# Nanobody variants against a Clostridium DUF3343 domain-containing protein

Target sequence: MKAVVNEYLAIFTGHNKGGYLYKRILKKTSKVELVSAPCKISYGCSQAIRFKEEEMQIVLKEAKKLNITPKGVYKIIPKGRLENYEKVEWEIKNY

Starting nanobody: QVQLQESGGGLVQPGGSLRLSCAASGTIISLHAMGWYRQAPGKERELVASIGRGGITGYAESVEGRFTISRDNVKNTLYLQMNSLKPEDTAMYYCRDGRTDSWGQGTQVTVSS

Predicted structure:
Amino acid sequence: MKAVVNEYLAIFTGHNKGGYLYKRILKKTSKVELVSAPCKISYGCSQAIRFKEEEMQIVLKEAKKLNITPKGVYKIIPKGRLENYEKVEWEIKNY
Amino acid sequence: QVQLQESGGGLVQPGGSLRLSCAASGTIISLHAMGWYRQAPGKERELVASIGRGGITGYAESVEGRFTISRDNVKNTLYLQMNSLKPEDTAMYYCRDGRTDSWGQGTQVTVSS
């Protein structure tokens, strides 16, 4: 029985930055999703990358390599049939 | 319940080609990132290729330009076309559903003269 693992959304500025970053991440792992950013945490229905906690550093490090700064990282909070989002602090580990 | 069945592996000479298939049930492969991984004896399982929603693909540097990942959404089947095969491509190849963290049983690819 696997433990429940937290999921996150990373929001990046710019129309094509989410897709470009996603393509780079897919070279390293298939355990990420490109999704539409929820409108309540983003403007203009931009793209976001959805991932589980163990992928956090891959996502952030690839973004840094591309000089792409997250606008925000949100923990996904299930609420019945809906999802809520809680902004979290993040940092890139030393390597 | 997600089930993934790989097929299409075999013995091939260097420079040859193979196409692997992964028939999926219990998941809709067009809605999730899917991937091919491989594991050679004594090595860690490694990503070979990924295909995400909208058809965006990613390849490990070691196979880029030689391998092509694709899917048939009607048959719910993931493919890996492997061209210009090298002995270092010898491994057990696994299909993975990234959302549910599900794996297939694997199909052996052996590249030897």

The site centred on a target helix carrying Y22, K23, L26 and K27, the loop from T29 to V32, and the following strand at E33 and L34. Binder CDR2 lay against the helix, framework residues Y37 and L47 met the loop, and framework E64 formed a salt bridge with target K27. CDR1 reached the strand, while CDR3 sat beside target K31.

Numbering is sequential along each chain and follows no antibody scheme. All structures and binding outcomes here were computed rather than measured. Each variant was compared with the baseline, the best design up to that point.

## CDR2 and CDR1 along the helix and loop

With S to D at position 50 in CDR2, predicted engagement with the target was impaired. Binder S50 had hydrogen-bonded to the backbone of target L26 and packed against L26 and S30, but the variant had no reliable pose. Aspartate probably fitted poorly because it puts a charge where a neutral hydroxyl could donate a hydrogen bond.

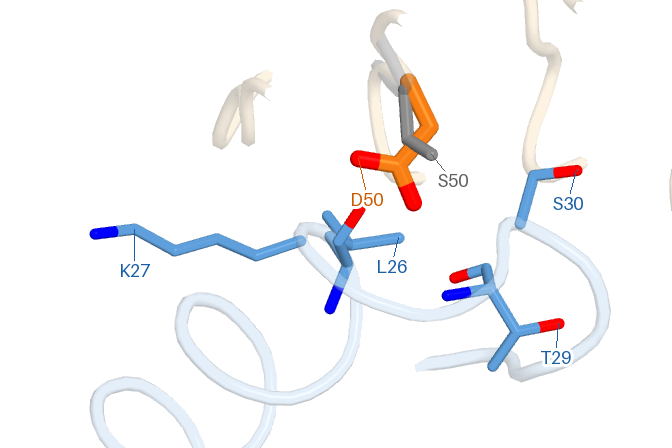
S to D at position 50, overlaid on the baseline pose, with the old side chain gray, the new one orange, and target L26, K27, T29 and S30 blue. Dashes in these pictures mark polar contacts in a single prediction; a bond that most other predictions lack is treated as absent in the text.

Carrying I to M at position 56, G to Q at 58 and R to E at 99, the binder formed a weaker predicted interaction than the baseline. In CDR2, I56 had rested on target Y22, K23 and L26, and G58 had grazed the helix. R99 in CDR3 had brushed target E33 and K52. No dependable pose emerged, and the three effects could not be separated.

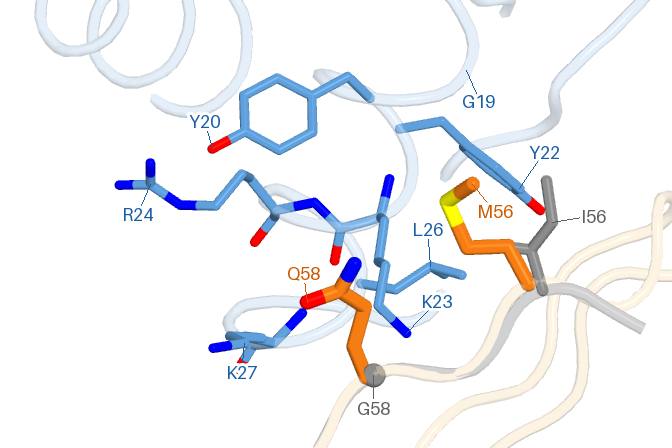
I to M at position 56 and G to Q at 58, overlaid on the baseline pose near target Y22, K23, L26 and K27.

With A to S at position 33, M to F at 34 and R to S at 53, the binder was predicted to hold the target more firmly. In CDR1, A33 had bonded to target E33 through its backbone, whereas S33 hydrogen-bonded to target Y22 and the V32 backbone. Binder residue 34 still only grazed target S30.

In CDR2, R53 had hardly met target Y22 and L34, but S53 packed against and hydrogen-bonded to both. The backbone of binder R99 also gained a bond to target K52, although binder D101 came near the like-charged target E54. Small hydroxyl side chains seemed to suit the strand's accessible backbone, though no replacement was tested alone. All three entered the baseline.

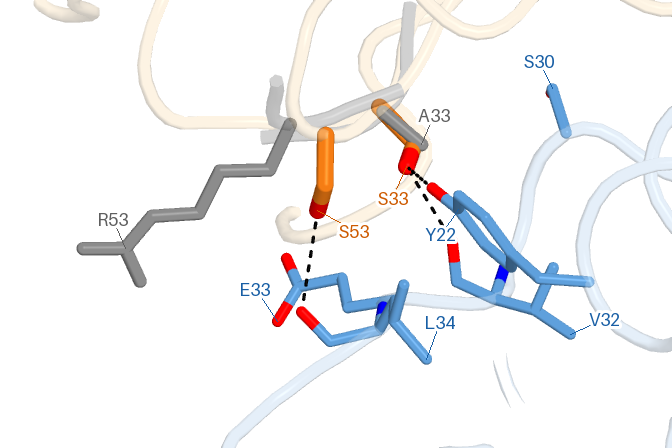
A to S at position 33 and R to S at 53, with target Y22, V32, E33 and L34.

When the binder took on S to A at position 50, G to L at 58 and Y to K at 59, its predicted engagement was greatly impaired. Binder G58 and Y59 had skimmed the helix near target K27, and the variant could not be placed reliably. Possible causes included losing the hydroxyl that bonded to target L26, crowding the helix, and adding positive charge beside a lysine.

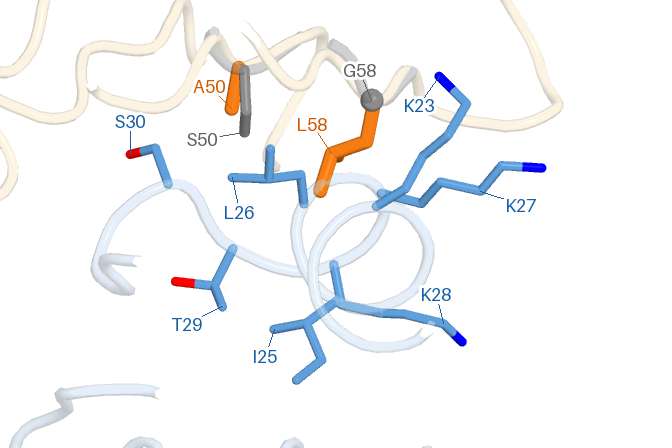
S to A at position 50 and G to L at 58, overlaid on the baseline pose near target K23, L26, K27 and S30.

Carrying G to L at position 35 in CDR1, the binder formed a far weaker predicted interaction than the baseline. The glycine had just reached target S30, and the variant found no credible pose. That light contact may have marked a space too tight for leucine.

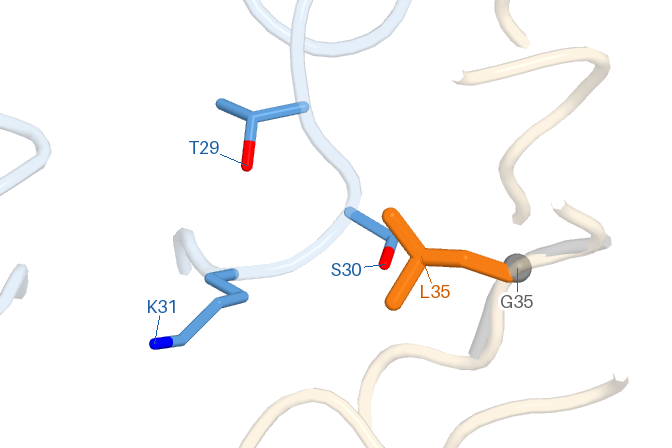
G to L at position 35, overlaid on the baseline pose beside target T29, S30 and K31.

With I to M at position 56 and D to E at 101, the modelled binder held the target less firmly. Binder I56 had packed against the helix, and D101 in CDR3 had formed a salt bridge with target K31. Flexible methionine may have fitted the helix less well than branched isoleucine, but the new pose was too uncertain to tell.

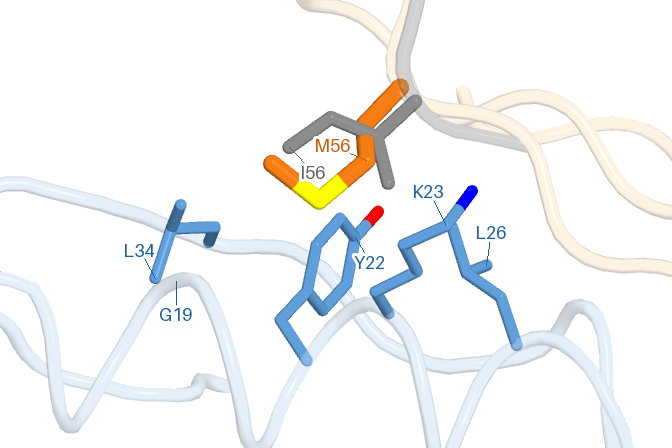
I to M at position 56, with target G19, Y22, K23, L26 and L34.

Taking on S to N at position 50, I to W at 56 and R to L at 96 impaired predicted engagement. Binder N50 kept the serine's contacts and added hydrogen bonds to target S30 and the T29 backbone. W56 retained target Y22 and K23 and reached G19 and L34, but left L26. In CDR3, L96 packed against target K31 without arginine's like charge, and D101 gained a salt bridge with target K52.

However, binder S53 lost its packing with target Y22 and its bond to the L34 backbone, and binder T57 lost its backbone bond to target K23. The larger side chains may have pushed CDR2 out of its close fit.

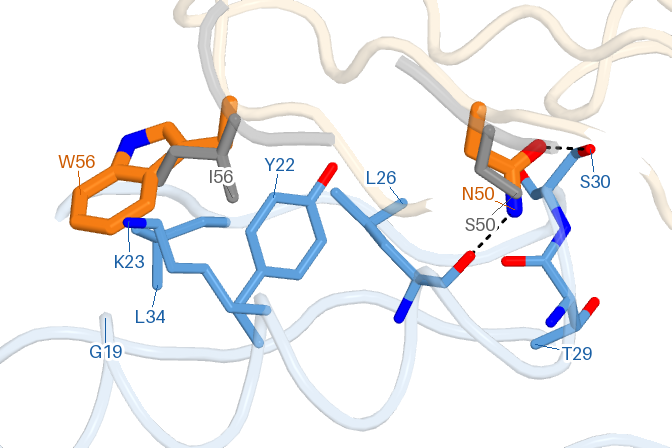
I to W at position 56 and S to N at 50, with target G19, Y22, K23, L26, T29, S30 and L34.

## The CDR2 turn and its flank

Carrying G to P at position 52, the binder formed a far weaker predicted interaction than the baseline. G52 had lightly touched target Y22 and L26, and the variant had no trustworthy pose. Proline restricts the backbone and removes its amide hydrogen, either of which could have disturbed the turn.

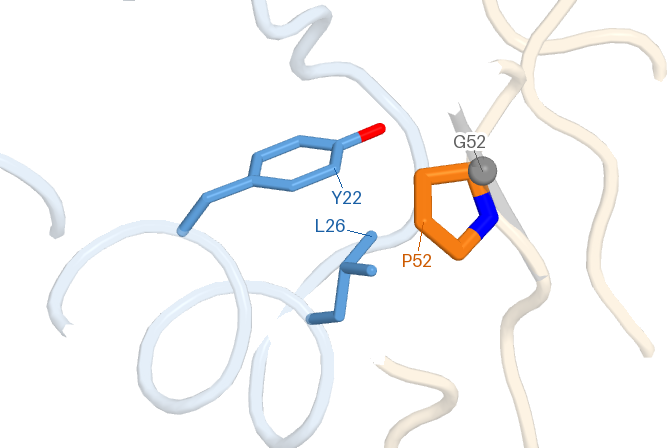
G to P at position 52, overlaid on the baseline pose beside target Y22 and L26.

With G to N at position 54, the binder was predicted to hold the target more firmly. G54 had made no steady contact, and N54 only brushed target Y22 and L34. Binder S33 gained hydrogen bonds to target E33 and the S30 backbone, while both it and S53 gave up contacts with target Y22. The benefit therefore seemed indirect, perhaps from settling CDR1 against the loop and strand. N54 joined the baseline.

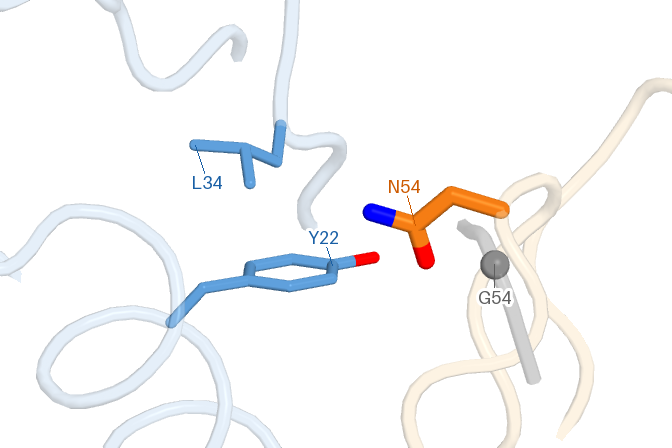
G to N at position 54, with target Y22 and L34.

When the binder took on G to S at position 52 and N to D at 54, its predicted engagement was greatly impaired. Both original residues had grazed target Y22, and the new contacts could not be established. Serine may have crowded the turn, or aspartate may have been repelled by target E33.

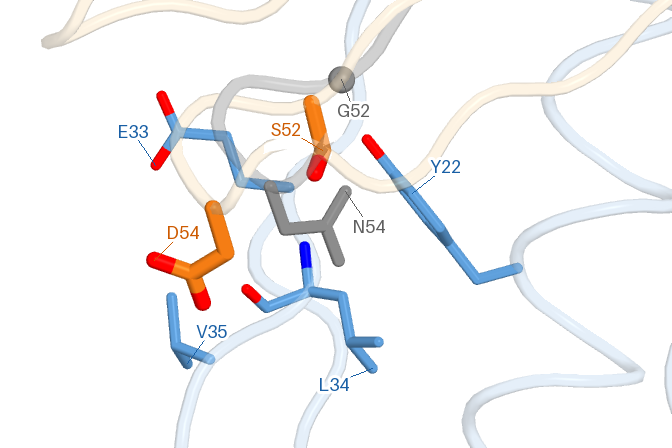
G to S at position 52 and N to D at 54, with target Y22, E33, L34 and V35.

Carrying G to H at position 58 and G to T at 98, the binder formed a far weaker predicted interaction than the baseline. Both glycines had made only glancing contact. H58 now packed against target Y22 and K23, and T98 in CDR3 against target E33. But the pose shifted, and despite other new contacts, binder S33 and Y37 lost their hydrogen bonds to target S30. The added bulk apparently cost the binder its register on the loop.

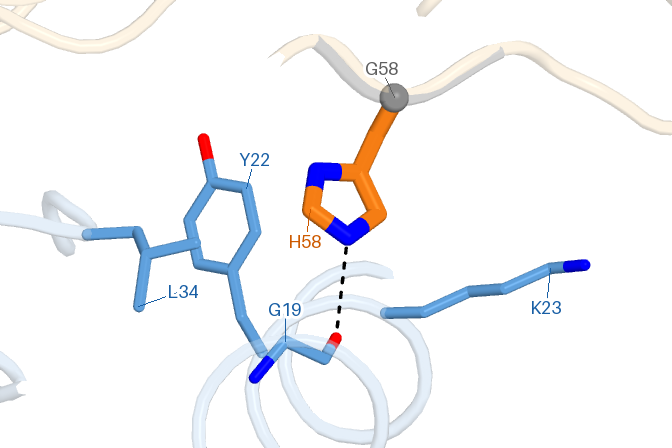
G to H at position 58 near target G19, Y22, K23 and L34, with the baseline binder overlaid on the new pose.

## CDR3, its neighbouring loops and the charged patch

With S to N at position 50, G to S at 58 and R to S at 99, the modelled binder held the target far less firmly. In the baseline, R99 formed a salt bridge with target E7 and a backbone bond to K52, despite lying near target R50. No reliable pose remained. Losing that charge pair was a plausible cause, as was enlarging the two CDR2 residues beside the helix.

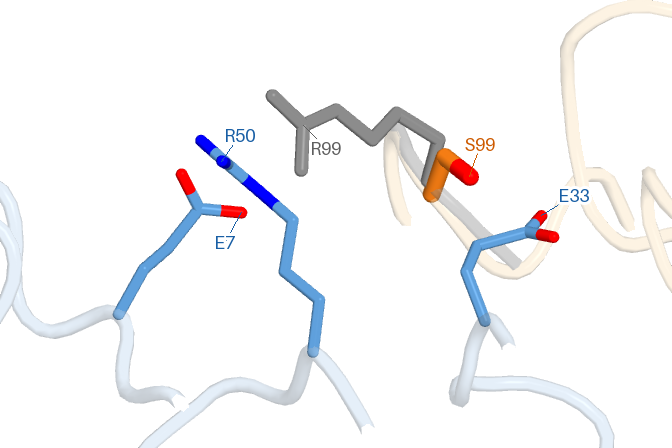
R to S at position 99, overlaid on the baseline pose near target E7, E33 and R50.

Taking on N to D at position 54, Y to F at 59 and R to N at 99 greatly impaired predicted engagement. The variant could not be positioned with confidence. It again removed the charge paired with target E7 and put an acid in the CDR2 turn, while also deleting a hydroxyl from the residue skimming target K27. Any of these could have contributed.

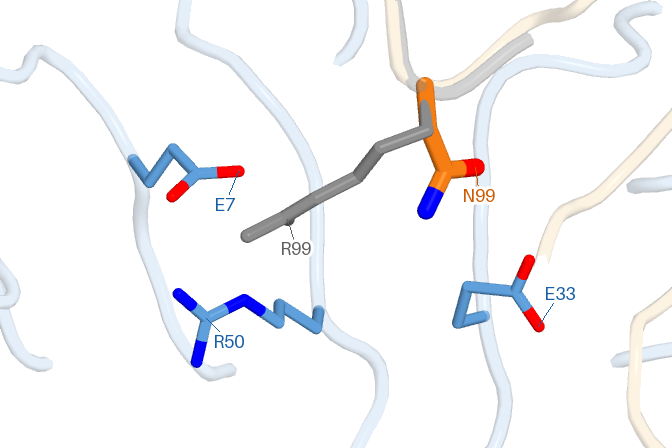
R to N at position 99, overlaid on the baseline pose near target E7, E33 and R50.

Carrying I to V at position 29 and D to E at 101, the binder formed a stronger predicted interaction than the baseline. CDR1 residue 29 had no steady contact before or after. D101 had paired with target K31, whereas E101 packed against K31 and formed salt bridges with both K31 and K52, still near target E54. Binder Y37 lost its bond to the target S30 backbone, and R96 its packing against target K31.

Glutamate's extra reach probably helped, although it was not isolated. This also cast suspicion on M56 in the earlier variant containing E101. Both V29 and E101 were carried forward.

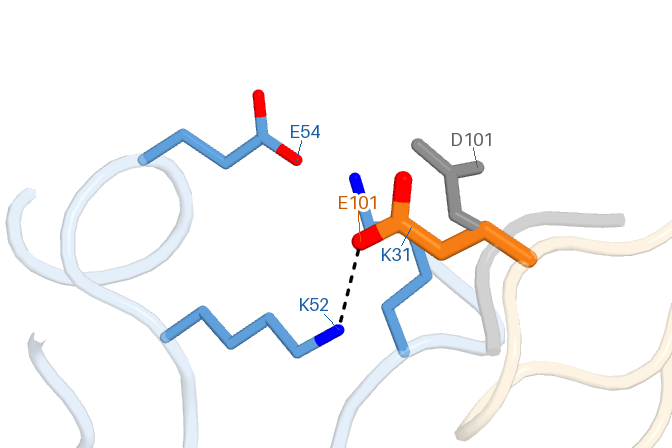
D to E at position 101, with target K31, K52 and E54.

## CDR1 and CDR3 around the target loop

With S to K at position 33, G to Y at 35 and N to L at 54, the binder was predicted to hold the target far less firmly. S33 had hydrogen-bonded to target S30, V32 and E33, while G35 and N54 had made light contact. No credible pose emerged. Bulky residues may not have fitted against the loop, and leucine may have undone the asparagine's indirect benefit.

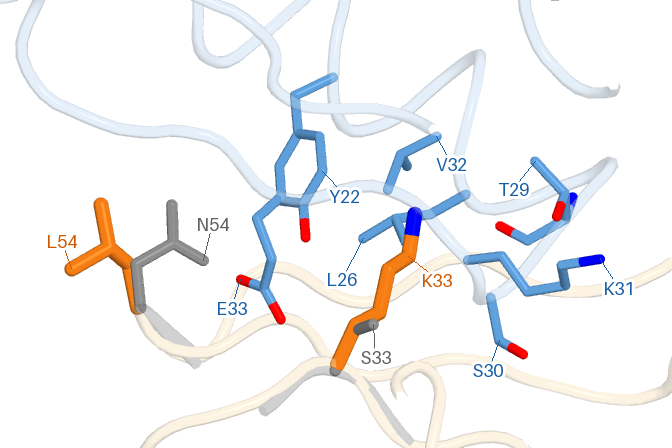
S to K at position 33 and N to L at 54, overlaid on the baseline pose near target Y22, S30, V32 and E33.

When the binder took on G to W at position 35, Y to A at 59 and E to Y at 101, its predicted engagement was greatly impaired. Its placement was uncertain. Tryptophan could have crowded target S30, alanine shortened the side chain near target K27, and tyrosine lacked the charge that had paired with target K31 and K52.

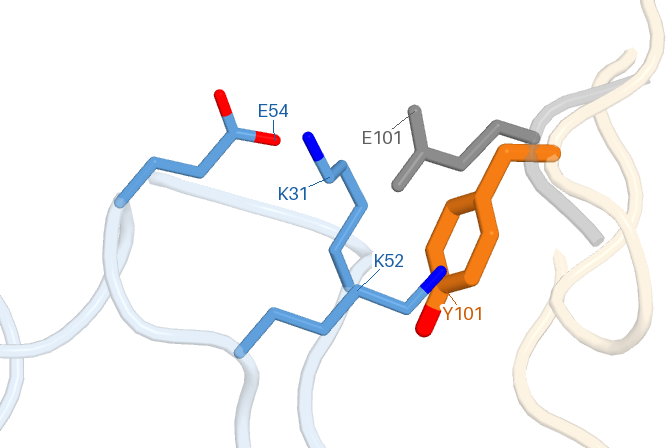
E to Y at position 101, overlaid on the baseline pose near target K31, K52 and E54.

Carrying S to V at position 33, F to D at 34 and Y to L at 59, the binder formed a weaker predicted interaction than the baseline. V33 kept none of the serine's hydrogen bonds. D34 bonded to and packed against target S30, which F34 had only grazed, and L59 still skimmed target K27. Binder Y37 and S50 gained bonds to the target S30 backbone, but S53 lost its backbone bond to target E33 and R99 its salt bridge with target E7. Gains on the loop apparently did not offset losses on the strands.

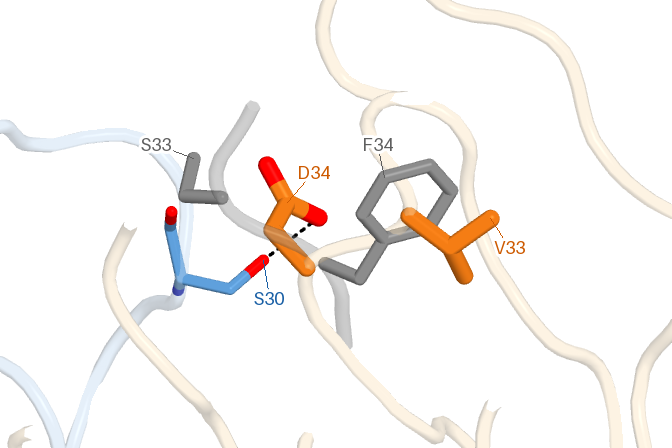
S to V at position 33 and F to D at 34 beside target S30, with the baseline binder overlaid on the new pose.

With E to Y at position 101 alone, the modelled binder held the target far less firmly. No dependable pose remained, plausibly because a bulky neutral ring could not replace the salt bridges to target K31 and K52. This replacement could therefore have accounted for the earlier variant that contained it.

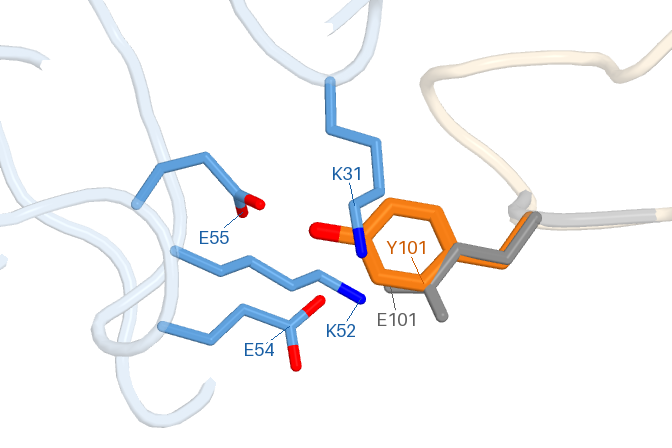
E to Y at position 101, with target K31, K52, E54 and E55.

## The whole interface

Best design overall: QVQLQESGGGLVQPGGSLRLSCAASGTIVSLHSFGWYRQAPGKERELVASIGSNGITGYAESVEGRFTISRDNVKNTLYLQMNSLKPEDTAMYYCRDGRTESWGQGTQVTVSS

This design carried V29, S33, F34, S53, N54 and E101. Its predicted binding was far better than that of the starting nanobody, and its interface was modelled with moderate confidence.

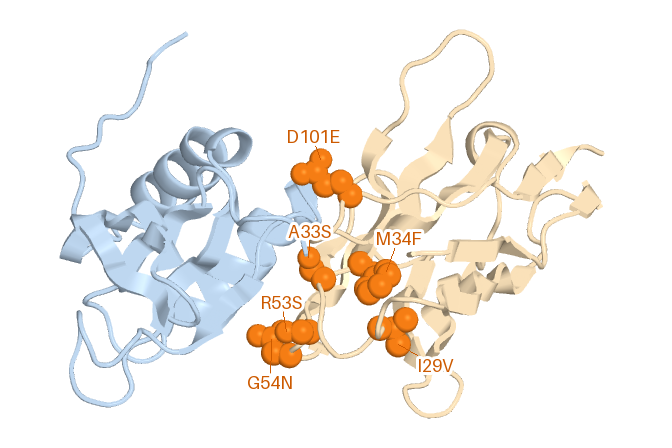
The final complex, with the target pale blue, the binder pale orange and the side chains that differ from the start as orange spheres.

The predictions favored small hydrogen-bonding side chains along the target's backbone: binder S50 against target L26, binder S33 against target S30 to E33, and binder S53 at target E33, with N54 helping indirectly. They favored keeping the branched, hydrophobic I56 on the helix. Binder Y37, L47, T57 and E64 supplied further contacts but were never varied. In CDR3, the preferred charges were glutamate at 101, reaching target K31 and K52, and arginine at 99, facing target E7.

The predictions disfavored leucine at binder position 35, aspartate at 50, proline at 52 and tyrosine at 101, each tested alone. Combined replacements also argued, less directly, against enlarging G58, placing an acid at 54, or giving up S33 or R99. Overall, they favored leaving the glycines at 35, 52 and 58 in place and preserving the close hydrogen-bonded fit over adding bulk for extra contact.